# Mutating a minibinder against the molybdopterin synthase sulfur carrier subunit

The site on the molybdopterin synthase sulfur carrier subunit from unclassified Planctomycetota poses a mixed chemical problem: nonpolar side chains on strands and loops share a surface with polar groups and charges of both signs. The binder facing it is a helical minibinder of 73 residues.

Target sequence: MRLTVTLDVLLFAGVRQAAGSDRISLDVPEPVTIGSLRGALAERLPKVADLIQVAMFAIGTEYADDDTVVPAGSTVACIPPVSGG

Starting binder sequence: QDFIDIIEKAFSDFLKKVKNSKDYRSIKRFLRSELDDLIEIIESSKDSDEEIKEKIEERKENFAILVKIFASR

The two are predicted to dock like this:
Amino acid sequence: MRLTVTLDVLLFAGVRQAAGSDRISLDVPEPVTIGSLRGALAERLPKVADLIQVAMFAIGTEYADDDTVVPAGSTVACIPPVSGG
Amino acid sequence: QDFIDIIEKAFSDFLKKVKNSKDYRSIKRFLRSELDDLIEIIESSKDSDEEIKEKIEERKENFAILVKIFASR
């Protein structure tokens, strides 16, 4: 029985800049939902926690809400709000 | 240097996929800003050509996923 699952999350814009990388590996407690993943990401990157709380998440190429279960092997993206330059 | 040409071709290809989005201008600015940041890093960097090529490829792969997400809106 595992307590956590390791997931890769693709990062963009201000979250990418704060992480210093285009992706980050997270240990997320089972069952993995977008909500638990959002929380784990915010803990890992506290300087941009506010952005993460309002960010949109996608599994593969489909948007997902916080209640959505993340299947093993999925690609997840954290997409902060787009804004004009 | 051909890296900039590669990046600009990728930008053009990505824009075609979101051309009809109601958020097109915001998506275009978002993509332009991210790619300009990469270009500035490349132009000021002492990284090897192989390292720069890997950064470009990673960025292209991630933006291909993002563009598909935006295109569904």

All structures and mutation effects here are inferred from computational predictions, not measured. Each design is compared with the working design, the best so far, and residues belong to the binder unless assigned to the target.

## R29I and K68I

R29 in helix 2 rests against target G84, and K68 in helix 3 against target T61. The design comes out about level in the prediction and is not adopted. I29 has no stable partner, while I68 still meets target T61, suggesting that neither positive charge is essential.

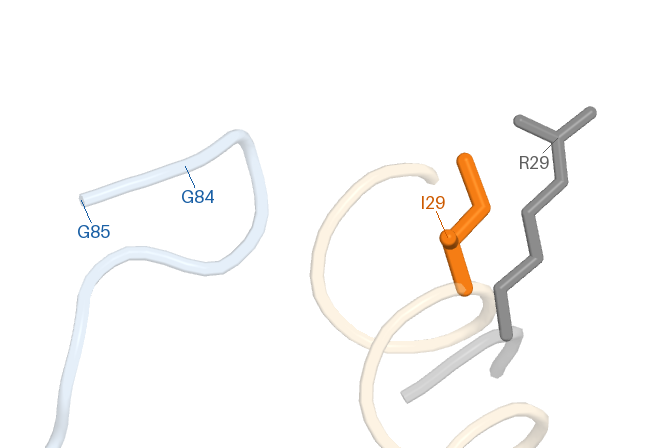
R29I near target G84 and G85, with the old side chain gray, the new one orange and target residues blue. These views use one predicted model apiece and draw its polar contacts as dashes; some don't hold up in repeat predictions, and the text doesn't count them.

## F30E and L66I

F30 in helix 2 covers target F12, A13 and V82, while L66 in helix 3 meets target F12 and I79. The pair falls far behind in the prediction and is dropped. No reliable binding arrangement emerges, plausibly because a carboxylate is costly to bury against nonpolar groups, although L66I may contribute.

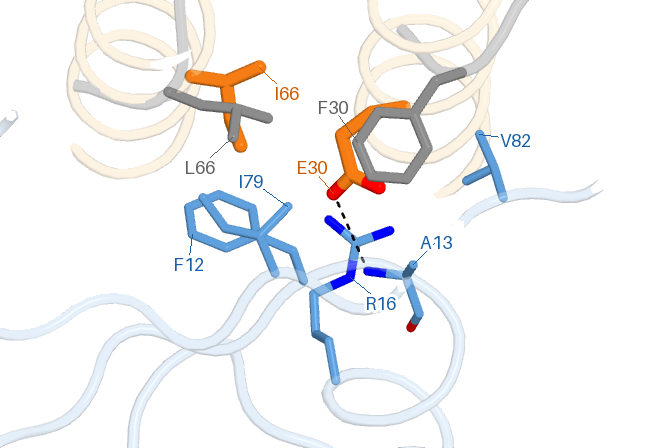
F30E and L66I with target F12, A13, I79 and V82.

## L66Y, I69M and R73V

L66 contacts target F12 and I79, nearby I69 spans target A58, T61, Y63 and I79, and terminal R73 hydrogen-bonds to target Y63. The prediction puts this design far behind, so it is discarded. Its placement is uncertain; tyrosine may crowd a space suited to leucine, but the three effects are inseparable.

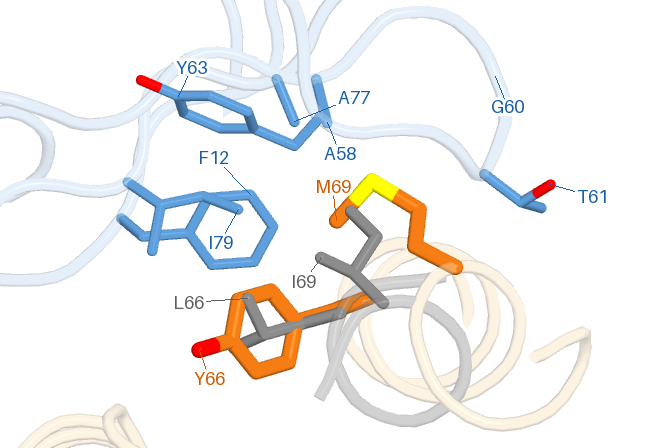
I69M and L66Y with target F12, A58, Y63 and I79.

## R59E, F63P and I69A

In helix 3, R59 forms a salt bridge with target D22 beside target R16, F63 meets target F12, and I69 covers the patch around target A58. This combination comes out far behind and is rejected. With no dependable complex predicted, possible causes include proline disrupting the helix, alanine leaving a gap and the reversed charge.

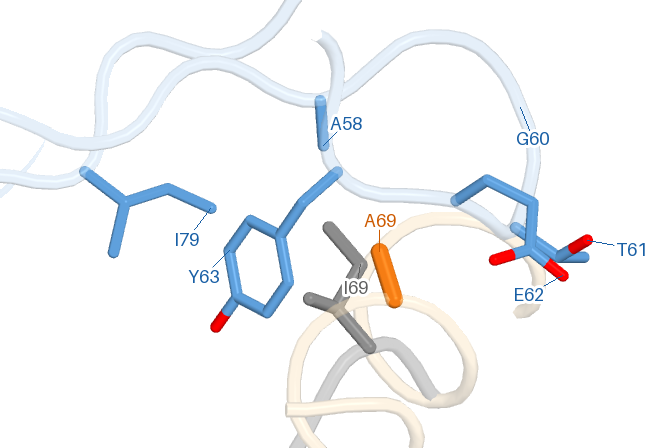
I69A with target A58, T61, Y63 and I79.

## R59E, L66A and K68G

R59 pairs with target D22, L66 lies against target F12 and I79, and K68 touches target T61. The result is far behind in the prediction, leaving the starting sequence in place. The binder finds no convincing position. Glutamate may repel target D22, while alanine removes nonpolar bulk and glycine may loosen the helix.

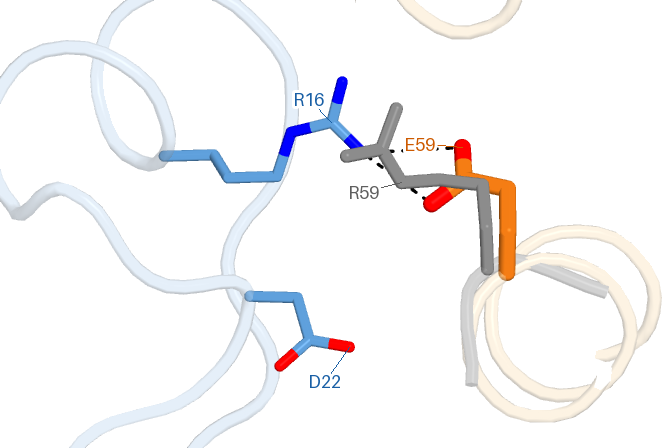
R59E with target R16 and D22.

## D23R, E43Q and R73Q

Loop residue D23 and helix 2 residue E43 lack stable target contacts, while R73 hydrogen-bonds to target Y63. The design comes out ahead in the prediction and becomes the working design. R23 grazes target V82, Q43 remains unengaged and Q73 lies against target Y63. F70 also gains contact with target V82, which may help, though no single mutation can be credited.

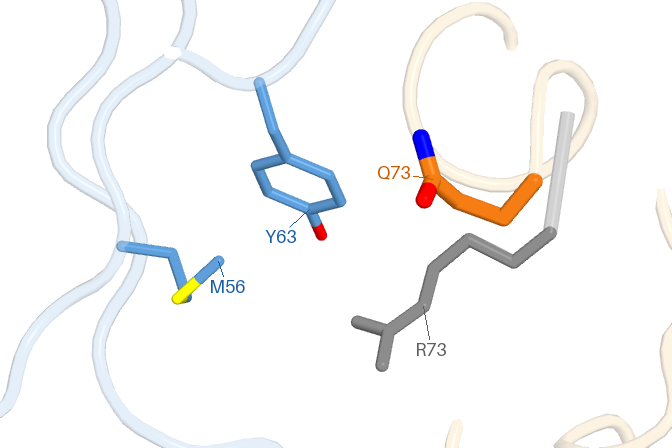
R73Q with target M56 and Y63.

## I27V, I65M and F70V

I27 in helix 2 brushes target V82; in helix 3, I65 meets target L10 and F70 covers target I79 and V82. These mutations land far behind in the prediction and are dropped. M65 still reaches target L10, but neither valine holds a target contact, so lost nonpolar reach is a likely cause.

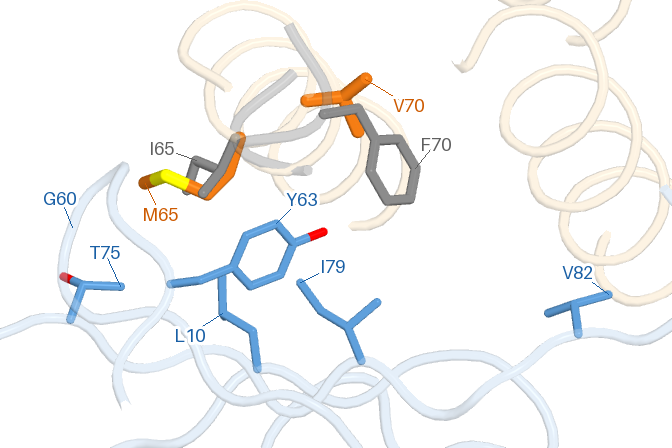
I65M and F70V with target L10, I79 and V82.

## S21L and S72N

Loop residue S21 has no lasting target contact, and S72, ending helix 3, lightly touches target T61. The prediction places the pair ahead, and both mutations are carried forward. L21 stays unengaged, whereas N72 hydrogen-bonds to target T61, including its backbone, so the longer amide plausibly helps. Elsewhere, E58 pairs with target R23 and N62 bonds to the backbone of target D22, while F70 loses target I79.

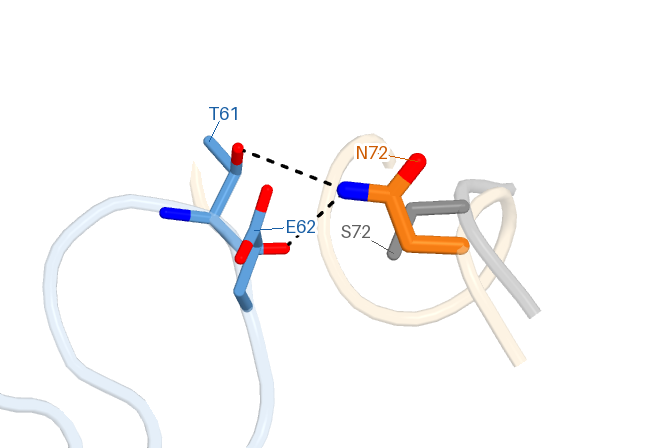
S72N with target T61 and E62.

## F30V and N72M

F30 sits against target F12, A13 and V82, and N72 bonds to target T61. This design comes out far behind in the prediction and is set aside. Both replacements make only glancing contacts. Valine probably fills too little of the ring's space, and methionine cannot reproduce the amide's hydrogen bonds.

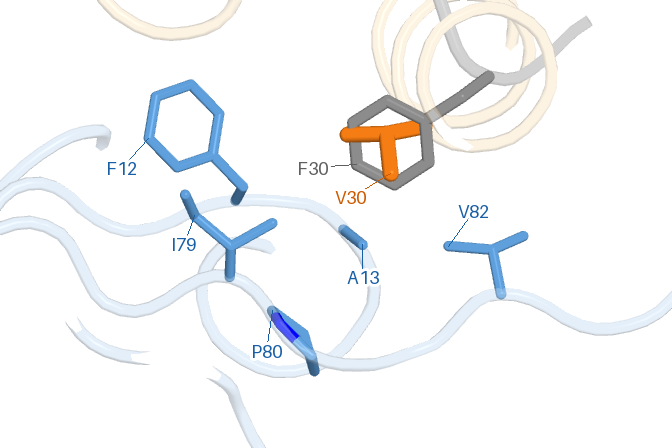
F30V with target F12, A13 and V82.

## F30M, E34L and D37Y

Along helix 2, F30 covers the patch around target F12, while E34 and D37 form salt bridges with target R16. In the prediction the trio falls far behind, and it is not kept. No trustworthy arrangement results, perhaps because both acids and the F30 ring disappear together.

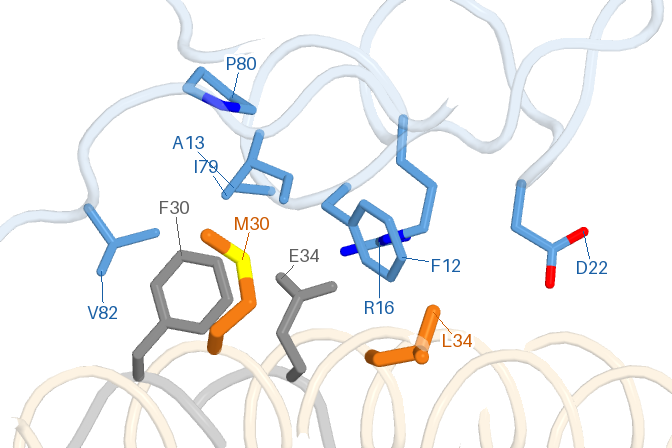
F30M and E34L with target F12, A13, R16 and V82.

## N62E, I69L and Q73M

N62 in helix 3 touches target L10 and F12 and bonds to the backbone of target D22. I69 contacts target A58, T61, Y63 and I79, and Q73 now bonds to target Y63. The design comes out behind in the prediction and is dropped. E62 gains a salt bridge with target R23 but sits near the like-charged target D22, L69 misses target I79, and M73 retains packing alone. The lost hydrogen bonds and altered fit may outweigh the new contacts.

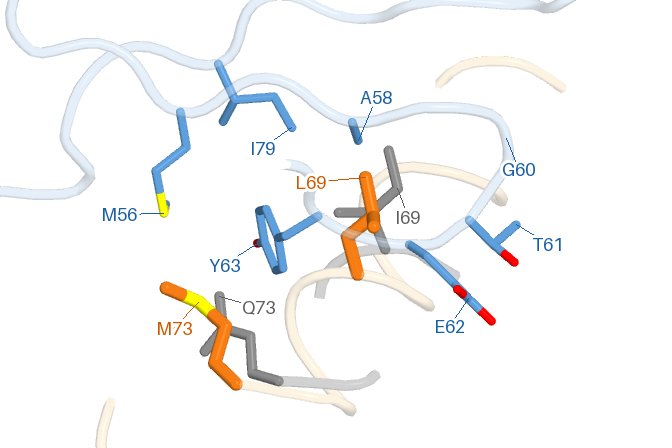
I69L and Q73M with target A58, T61, Y63 and I79.

## L15D, F63M and A71L

F63 rests on target F12, while L15 in helix 1 and A71 in helix 3 have no stable target partners. The prediction puts this combination far ahead, making it the working design. M63 only skims target F12, and D15 and L71 remain unengaged. The contacts do not explain the gain.

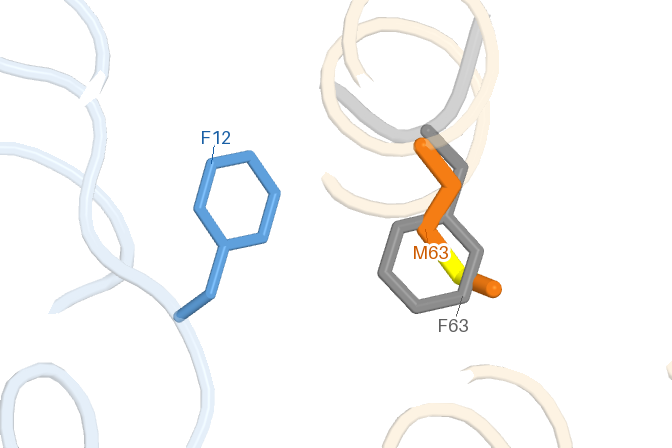
F63M with target F12.

## K17E, S44G and M63I

K17 in helix 1 and S44 in helix 2 lack persistent target contacts, and M63 skims target F12. This design falls far behind in the prediction and is discarded. None of the new residues engages the target. Glycine and branched isoleucine may destabilize their helices, but the contacts offer little explanation.

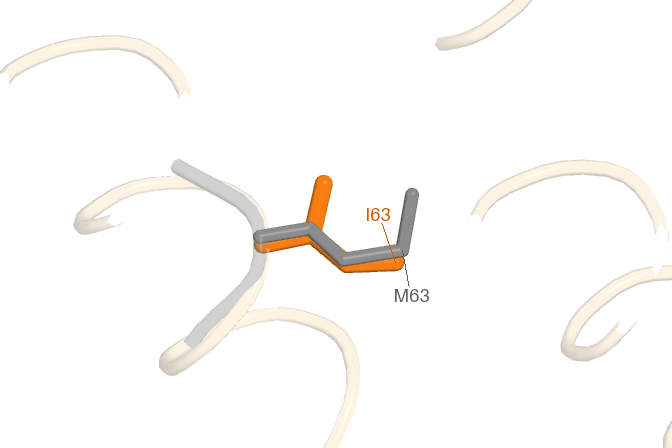
M63I, with no target residue close enough to be drawn.

## R59N and F70I

R59 lies against target R16 and pairs with target D22, while F70 meets target V82. The pair comes out far behind in the prediction and is rejected. N59 loses both partners, I70 merely brushes target Y63, and N62 loses its bond to the target backbone. Both replacements may be too short, and asparagine also lacks the charge.

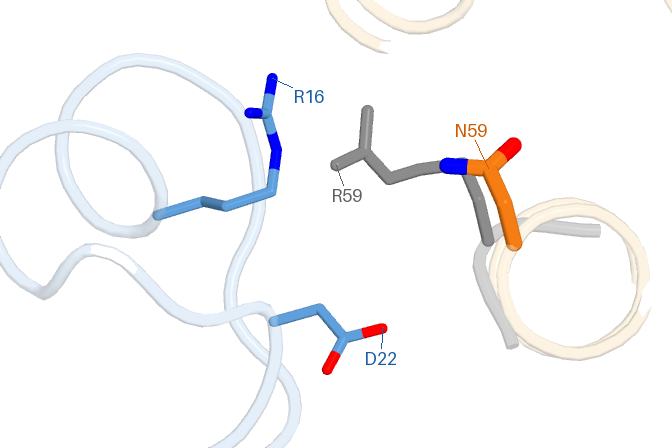
R59N with target R16 and D22.

## E34L, R59L and F70Y

E34 and R59 form salt bridges with target R16 and D22, respectively, and F70 contacts target V82. The prediction leaves this design far behind, so the working design stands. No binding geometry is dependable. Removing two complementary charges is a plausible cause, though the added hydroxyl may also matter.

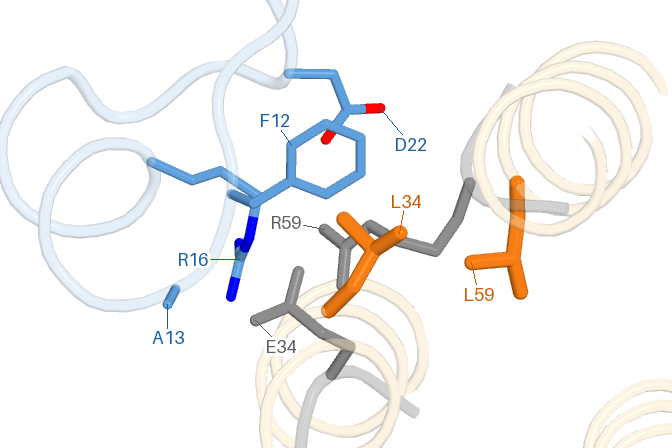
E34L and R59L with target F12, A13, R16 and D22.

## S26E, I27M and F70Y

In helix 2, S26 grazes target V82 and S83 and I27 grazes target V82, which F70 also contacts. These mutations come out far behind in the prediction and are not retained. E26 and M27 hold no target contact, and Y70 only brushes target Y63. Losing coverage around target V82 may be responsible.

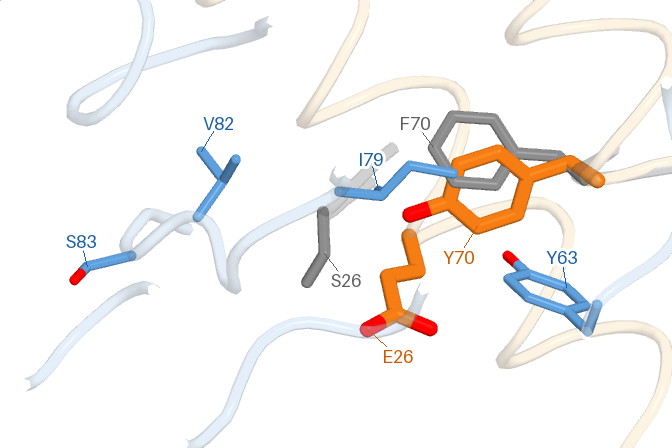
F70Y and S26E with target Y63, I79, V82 and S83.

## The resulting design and the target's preferences

The best design overall carries L15D, S21L, D23R, E43Q, F63M, A71L, S72N and R73Q. It comes out far ahead of the start, with a confidently predicted interface.

Final binder sequence: QDFIDIIEKAFSDFDKKVKNLKRYRSIKRFLRSELDDLIEIIQSSKDSDEEIKEKIEERKENMAILVKIFLNQ

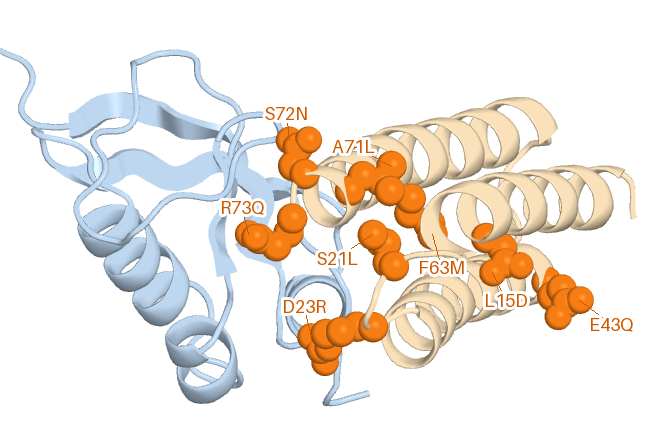
The final complex, with the target pale blue, the binder pale orange and side chains that differ from the start as orange spheres.

The predictions favor a nonpolar center with closely fitted side chains. F30 covers target F12, A13 and V82, and F70 adds a second ring against target V82. Aliphatic I65, L66 and I69 together cover target L10, F12, A58 and I79.

Around this center, they favor complementary charges and neutral amides: acids at 34 and 37 for target R16, arginine at 59 for target D22, and asparagines at 62 and 72 for the backbones of target D22 and T61. Methionine at 63 is favored as part of a group of mutations, without a clear structural reason.

The predictions disfavor designs that replace F30, L66, I69 or F70, even with similar residues, remove the charges at 34 or 59, or put proline or glycine into helices. Because every design changes several residues at once, these preferences for individual positions remain inferences.